Mutating a nanobody against EngB

The target was the probable GTP-binding protein EngB from bacteria.

Target sequence: MRITRVEYVISAASPRQFPREGLPEIAFVGRSNVGKSSLLNSLAQRKNLAKVSQTPGKTRLINFFRINNHCFFVDLPGYGFARVPKSVKEHWSKLLDHYLRNRKELVGVVQLVDLRHPPSAEDCQMFAWLQNYGIPVFVVGTKADKLPRGRRREQEKQVAEVLGLPPGVPLVSHSAKTGEGREELLRLLEKWVLQASS

Starting nanobody, numbered sequentially along the chain: QVQLQESGGGLVQPGGSLRLSCAASGRSVRENIVSWFRQAPGKEREFVAVAAFLLDMTFYADSVQGRFTVSRDDAKNTVYLQMNSLKPEDTAVYYCAISRYGVKIEQFPYWGQGTQVTVSS

Backbone model:
Amino acid sequence: MRITRVEYVISAASPRQFPREGLPEIAFVGRSNVGKSSLLNSLAQRKNLAKVSQTPGKTRLINFFRINNHCFFVDLPGYGFARVPKSVKEHWSKLLDHYLRNRKELVGVVQLVDLRHPPSAEDCQMFAWLQNYGIPVFVVGTKADKLPRGRRREQEKQVAEVLGLPPGVPLVSHSAKTGEGREELLRLLEKWVLQASS
Amino acid sequence: QVQLQESGGGLVQPGGSLRLSCAASGRSVRENIVSWFRQAPGKEREFVAVAAFLLDMTFYADSVQGRFTVSRDDAKNTVYLQMNSLKPEDTAVYYCAISRYGVKIEQFPYWGQGTQVTVSS
């Protein structure tokens, strides 16, 4: 996938605000501070995606970015925010569940985990939960540049084991700093968009 | 060692209510995927409800949506299935199951013994 145009479209707080353009959607999910905004900026080679994602009041919304007028990158709210009221957490879960369950345009989900650490209990529950929707999922290990190269394979194996990653489900190591994994990710995402067009 | 014990089953009239309990040991119900399944006579075990409590996410089979509710008591390490507006087709043995890795029936390594629910006039 070659990205030449990226447009912020909307930050949605409810299903009524979801775009009605009929384009395929790729969603991105991960713990707060996993580096999701940096991944999106790296894929799109843009700084504006991080600016929108970091805007006060929009970090808990679903952000829609149109890519080449052919698909959306969909920035889902991060999970694992233990310092928020229960009512806020419940609103987040309802919005996320509705999107993942009912959104016909959704063709795949990318789950981000921090490659430096074993996946958290929330990461494991999210990965297991995504199996419930019947949508393709693969995993990105973020912040790969912060690991010595000799540790990469070991950490990738640990992440896959802790998540219970099925055989054939990709785990891609990525660094927004070095660009590691960007081309492989774009190739995998393109397959999803092309399959949805047939 | 992981053990699950269901309780609260019984005989109830159509339209009635029951609350099932699943007491767990060896694994936290808060930190694992917990699911309810049921098996009617002569049928295969089928999905009823699943919860990812750390994410505050639940999902229900279409046949029970709006009538059944999953909840937990962390102090007792116990999961509940509140069953309202019961119908004869809800008659089954109900099982709780716990998993770290998935939500499909084949992904649950630990199961309770089951509790019988009978809905009959």

All structures and effects described here were computed, with each outcome resting on a model's assessment of the interface rather than on a measurement.

The first design changed the nanobody's Leu55 to Thr and Thr58 to Ile, both in CDR2. Leu55 had nestled among the target's Tyr79, Trp92, Glu122, Gln125 and Met126, while Thr58 only grazed target Trp129. Predicted binding was much weaker, and the starting design remained the incumbent. No reliable pose emerged. A short, polar threonine would probably fill leucine's largely hydrophobic pocket poorly, although the two mutations were not separated.

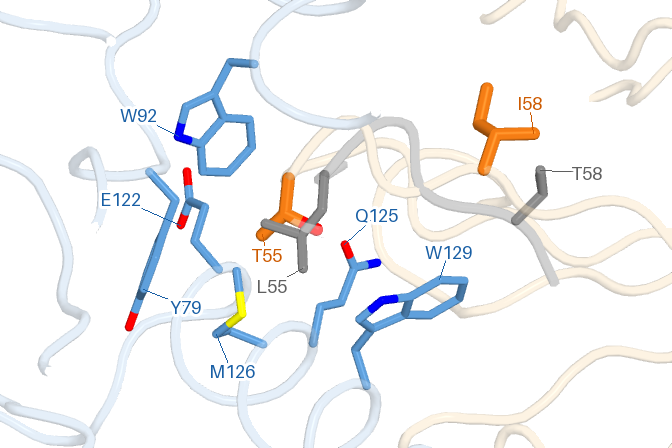
Leu55 to Thr and Thr58 to Ile near target Tyr79, Trp92, Met126 and Trp129, with old side chains in gray, new ones in orange and target residues in blue. Dashes in these pictures mark polar contacts in a single prediction; only those that persist from model to model count as bonds in the text.

Next came Ala51 to Leu and Phe53 to Asn, also in CDR2. The old residues made only glancing contact, Ala51 with target Trp129 and Phe53 with target Gln125. The predicted effect was strongly negative, and both mutations were dropped. The model could not place this nanobody with confidence. Such marginal contacts do not explain the loss, but either residue may have supported the shape of the loop.

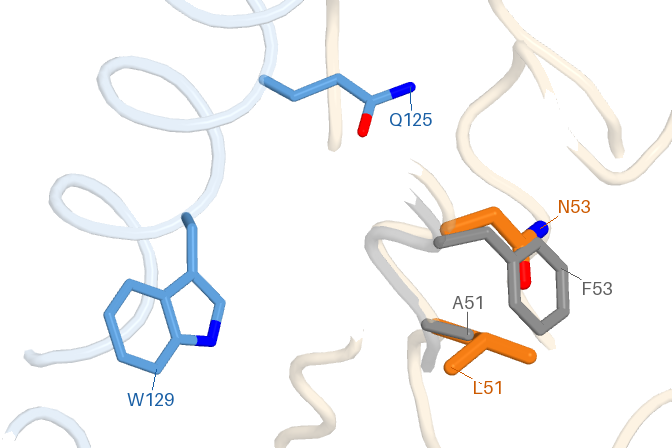
Ala51 to Leu and Phe53 to Asn, shown with target Gln125 and Trp129.

In CDR1, Arg30 to Asn was combined with Asn32 to Phe. Each original residue made a backbone hydrogen bond with Gln125, on a helix of the target. The pair was predicted to stabilize the complex, and this design became the incumbent. Both positions kept their bonds, while the nanobody's Glu31 lost its own to Gln125. The contacts offered no clear reason for the gain, and neither mutation could be credited alone.

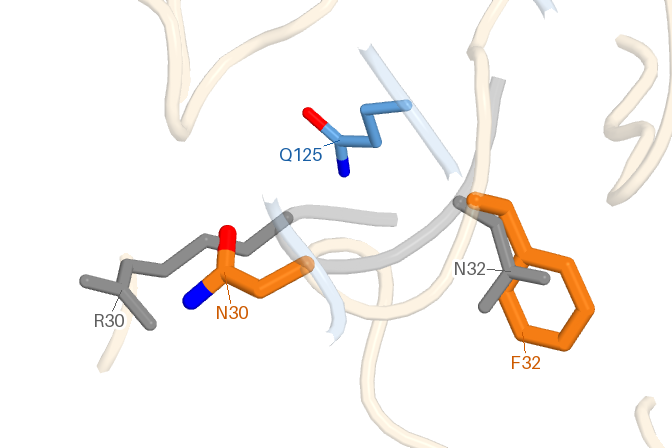
Arg30 to Asn and Asn32 to Phe beside target Gln125.

The following design carried Asp56 to Gln in CDR2 and Val103 to Ser in CDR3. Asp56 had a backbone hydrogen bond with target Ser93, and Val103 rested against target Gln131 and Asn132. Predicted binding was weaker, so the incumbent stayed. Gln56 kept the Ser93 bond, touched target Lys89 and bonded to the backbone of target Glu90. Ser103 traded valine's packing for a hydrogen bond to Asn132. Exposed hydrogen bonds compete with water, so the new ones may not have repaid the lost packing.

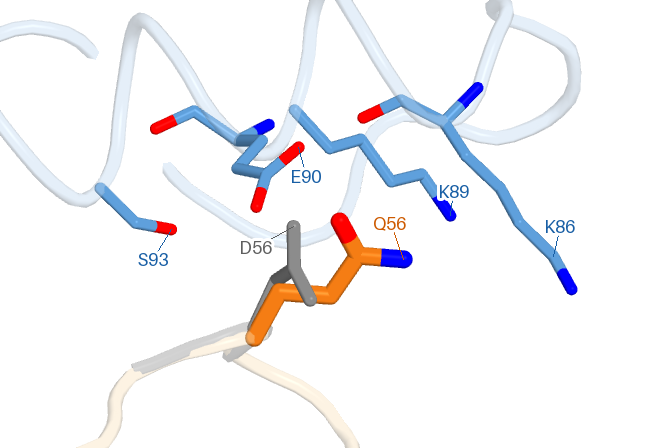
Asp56 to Gln with target Lys86, Lys89, Glu90 and Ser93.

Thr58 to Trp was then tried with Phe59 to Gln. Thr58 brushed target Trp129, and Phe59, also in CDR2, lay against target Arg101 and Trp129. Predicted binding was essentially unchanged, and neither mutation was kept. Trp58 still hardly reached the target, Gln59 retained phenylalanine's partners, and the nanobody's Val103 gained contact with Trp129. Apparently glutamine was long enough to cover similar surface, while bulk at position 58 found little to engage.

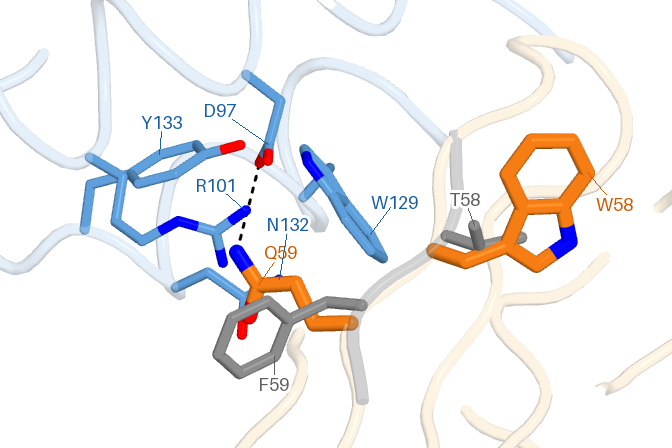
Thr58 to Trp and Phe59 to Gln near target Arg101, Trp129, Asn132 and Tyr133.

Another CDR2 design paired Asp56 to Ser with Thr58 to Gln, replacing the residue bonded to target Ser93 and the one skimming target Trp129. The predicted effect was neutral, leaving the incumbent in place. Ser56 preserved the backbone hydrogen bond, and Gln58 stayed at the fringe. This suggested that the interface did not depend on a negative charge at position 56.

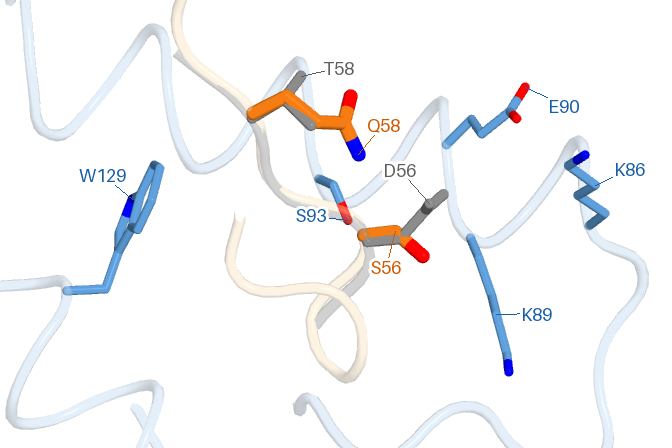
Asp56 to Ser and Thr58 to Gln with target Lys89, Glu90, Ser93 and Trp129.

Phe53 to Ser was combined with Val103 to Ser. Phe53 had only light contact with target Gln125, whereas Val103 leaned on target Gln131 and Asn132. These mutations were predicted to destabilize the complex severely and were discarded. No dependable pose was found. Ser103 had allowed a pose earlier, whereas both designs with a small polar residue at 53 lacked one. Suspicion therefore fell on the loss of phenylalanine, perhaps as a support for CDR2.

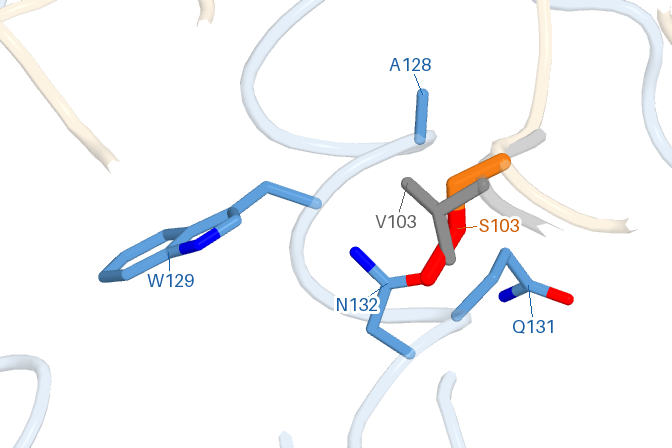
Val103 to Ser with target Ala128, Trp129, Gln131 and Asn132.

The next design made Leu55 to His and, in CDR3, Gly102 to Thr. Leu55 occupied the target pocket lined by Tyr79, Trp92 and Met126, and Gly102 lay just within reach of target Ala128 and Gln131. The predicted effect was negative, and the incumbent held. His55 formed hydrogen bonds involving target Ser93 and the backbone of Glu122 but lost Trp92, while Thr102 only grazed Ala128. Elsewhere, Asp56 lost its bond to target Ser93, Met57 its contact with target Asp97, and Val103 its contact with Gln131. A polar ring may have suited the pocket less well than leucine, though Thr102 could have contributed.

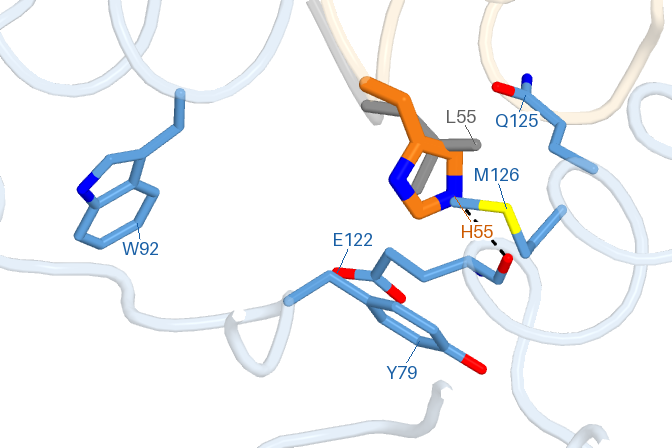
Leu55 to His among target Tyr79, Trp92, Glu122, Gln125 and Met126.

Met57 to Arg was tested alone. This CDR2 methionine lay across the target's Leu96, Asp97 and Trp129. Predicted binding became far weaker, and the mutation was set aside. Arg57 still touched Leu96 and Trp129 but lost Asp97. In this pose, it seems, a charge had been brought against hydrophobic surface without a compensating salt bridge.

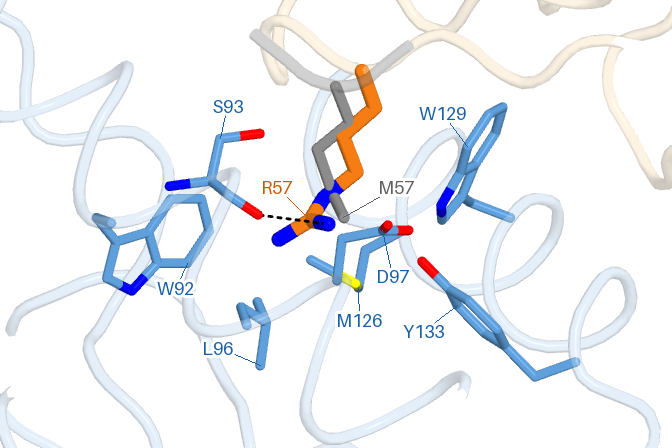
Met57 to Arg near target Ser93, Leu96, Asp97 and Trp129.

Ala52 to Leu was also tested alone, at a CDR2 position that sat against target Gln125 and Trp129. It was predicted to destabilize the complex greatly, and the incumbent was retained. Leu52 kept both partners, but its neighbors lost contacts: Ile33 with target Gln125, Val50 with target Trp129 and Met57 with target Leu96. The larger side chain probably shifted the surrounding residues, with nothing in this design to make up for it.

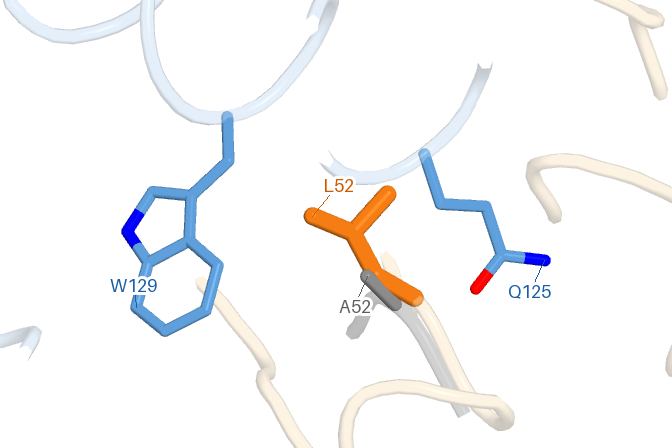
Ala52 to Leu against target Gln125 and Trp129.

Phe32 to Ser and Val103 to Arg followed. Phe32 had a backbone hydrogen bond with target Gln125, and Val103 contacted target Gln131 and Asn132. The predicted effect was heavily negative, so neither was adopted. Ser32 kept the bond, while Arg103 touched only Gln131. A long, charged side chain may have fitted this patch worse than compact valine, but the share due to Ser32 was unknown.

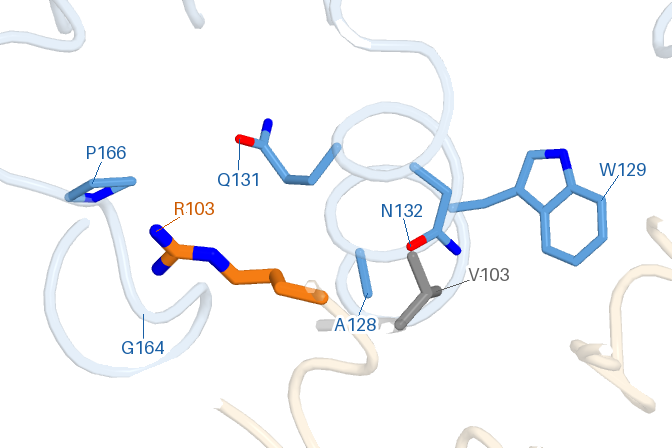
Val103 to Arg with target Ala128, Trp129, Gln131 and Asn132.

Ala52 to Leu and Met57 to Arg were then made together. In the incumbent, Ala52 met target Gln125 and Trp129, and Met57 met target Leu96, Asp97 and Trp129. Predicted binding was stronger, although each mutation alone had been very unfavorable, and this design became the incumbent. Leu52 kept alanine's partners. Arg57 now formed a salt bridge with Asp97, hydrogen bonded to both the side chain and backbone of target Ser93, and lay against Trp129.

The surroundings changed too. Phe53 gained a backbone hydrogen bond with Gln125, Leu55 reached Trp129, and Phe59 exchanged target Arg101 for Asn132, while Ile33 and Val50 again lost their contacts. A plausible reading is that leucine repositioned the loop enough for arginine to find polar partners, which in turn repaid the cost of the shift. The effects of single mutations need not add up.

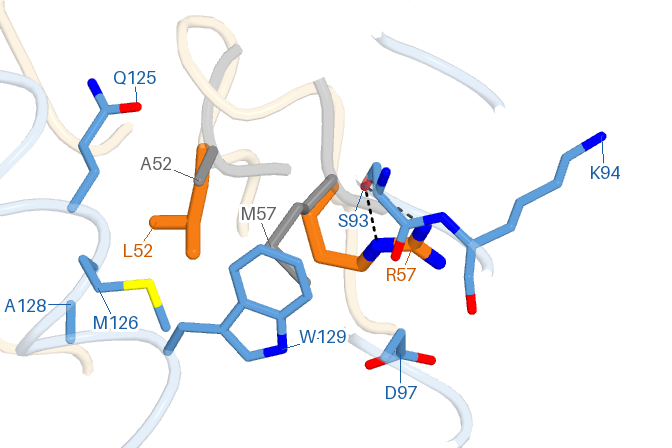
Ala52 to Leu and Met57 to Arg with target Ser93, Asp97, Gln125 and Trp129.

The next design introduced Leu54 to Tyr in CDR2 and Gly102 to Tyr in CDR3. Leu54 fitted against target Ala121, Glu122 and Gln125 and had backbone hydrogen bonds with target Lys89 and Gln125. Gly102 scarcely met target Ala128. Predicted binding was much weaker, and both were rejected. The model gave no trustworthy pose. Tyrosine may have crowded the target helix at 54, or disturbed a loop conformation that relied on glycine at 102.

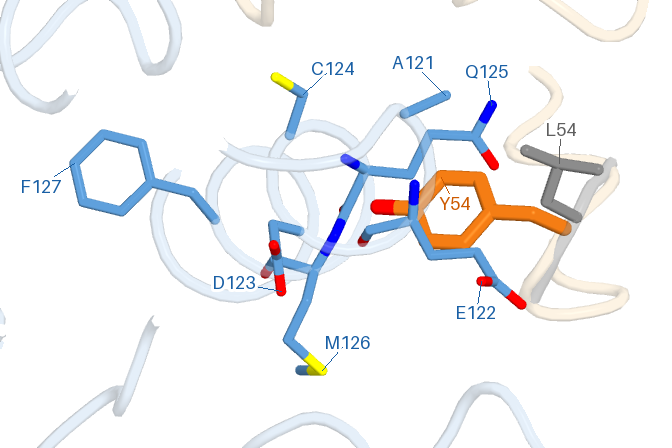
Leu54 to Tyr, overlaid on the earlier design's pose, with target Ala121, Glu122 and Gln125.

Tyr101 to Arg altered a CDR3 residue that rested on target Leu163 and Gly164, where a helix gives way to a loop. The mutation was predicted to leave the stability of the complex about the same and was not carried forward. The new arginine kept both contacts and added a hydrogen bond to the backbone of target Glu161. Its long aliphatic stem presumably stood in for the ring, with little net return from the extra bond.

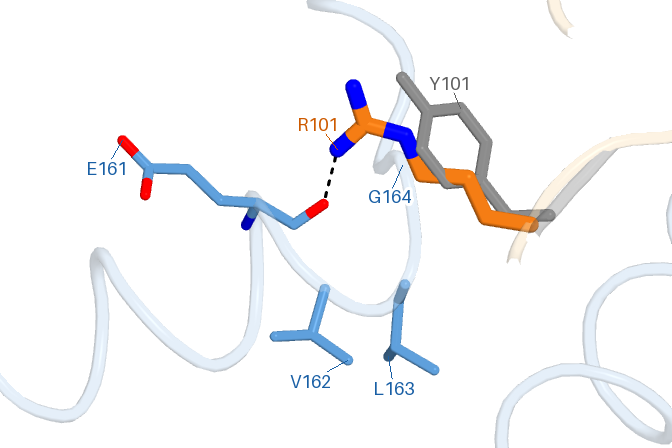
Tyr101 to Arg beside target Glu161, Val162, Leu163 and Gly164.

Leu55 to Phe was paired with Phe59 to Asn. Leu55 filled its target pocket, now including Trp129, and Phe59 covered target Trp129, Asn132 and Tyr133. The predicted effect was sharply negative, and the incumbent stood. Phe55 kept all of leucine's partners, but neighboring Asp56 lost its contact with target Lys89 and its bond to target Ser93. Asn59 touched and hydrogen bonded to Asn132 but lost both aromatic partners. Crowding at 55 and lost packing at 59, where asparagine is shorter than the glutamine tolerated earlier, were both plausible causes.

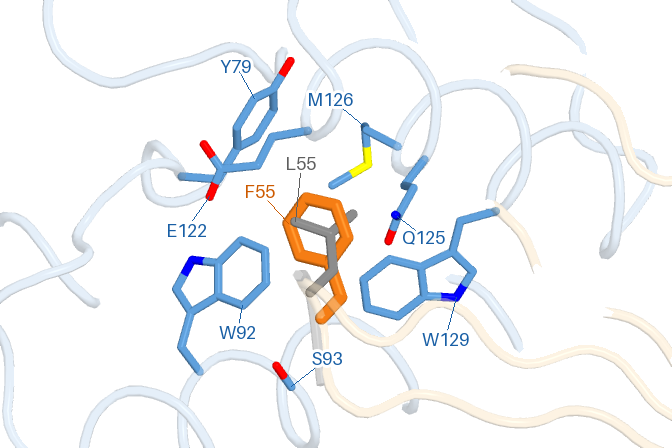
Leu55 to Phe among target Tyr79, Trp92, Met126 and Trp129.

Phe32 to Asn restored the starting residue at a CDR1 position whose contact was a backbone hydrogen bond with target Gln125. This mutation was predicted to stabilize the complex and gave a new incumbent. Asn32 kept the bond, and Arg100 in CDR3 gained a hydrogen bond to the backbone of target Pro119 and packing against target Ala121 and Cys124. Removing the ring may have let Arg100 settle onto the target. The result hinted that Asn30 had driven the earlier CDR1 gain, although CDR2 had changed in between.

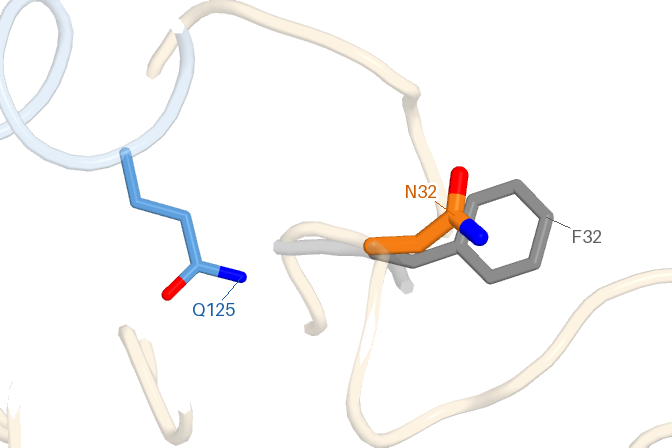
Phe32 to Asn next to target Gln125.

Leu52 to Ile was combined with Gly102 to Glu. Leu52 pressed against target Gln125 and Trp129, while Gly102 lightly touched target Ala128 and Gln131. Predicted binding was far weaker, and the incumbent was kept. The pose was too uncertain to interpret. Isoleucine branches closer to the backbone and may have upset the fit with Arg57, but every design that replaced Gly102 had fared worse, so glutamate was also suspect.

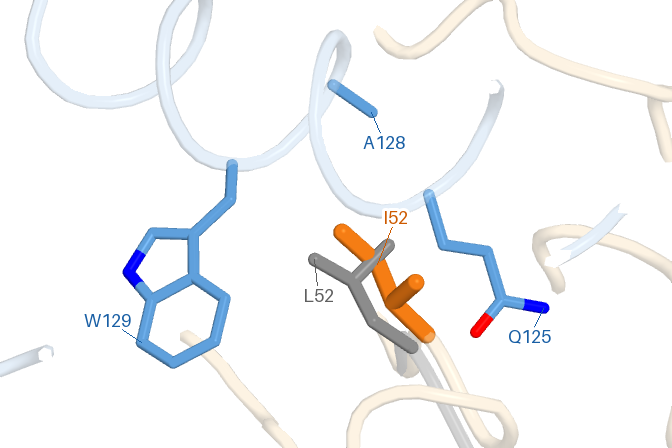
Leu52 to Ile, superimposed on the earlier design's pose, with target Gln125, Ala128 and Trp129.

The best design overall therefore differed from the start by Arg30 to Asn, Ala52 to Leu and Met57 to Arg. Its predicted binding was much stronger than that of the starting nanobody, and its interface was modelled with confidence.

Final sequence: QVQLQESGGGLVQPGGSLRLSCAASGRSVNENIVSWFRQAPGKEREFVAVALFLLDRTFYADSVQGRFTVSRDDAKNTVYLQMNSLKPEDTAVYYCAISRYGVKIEQFPYWGQGTQVTVSS

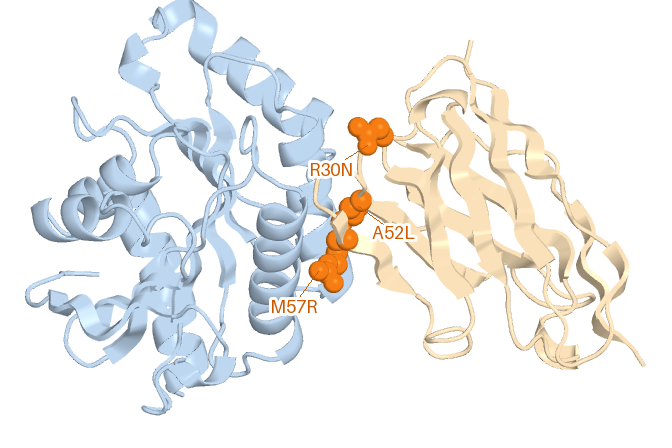
The whole final complex, with the target in pale blue, the nanobody in pale orange and side chains that differ from the start as orange spheres.

The predictions favored a binder whose CDR2 gripped the target's helical surface around Gln125 and Trp129, with Gln125 anchored by backbone hydrogen bonds at nanobody positions 30, 32, 53 and 54. They favored leucine at 55 in the target's Tyr79, Trp92 and Met126 pocket, leucine at 54 beside it, and arginine at 57 reaching target Ser93 and Asp97, but only together with leucine at 52. Asparagine was favored at 30 and 32, and a side chain long enough to reach Trp129 at 59. In CDR3, the favored arrangement had Arg100 near target Pro119, tyrosine or arginine at 101 over target Leu163, and compact valine at 103.

Positions 56 and 58 looked more permissive, though Asp56 ended near the like charge of target Glu90. With the caution that most evidence came from paired mutations, the predictions argued against polar or larger residues at 55, polar or charged ones at 103, and replacing Phe53 or Gly102, however modest their direct contacts appeared.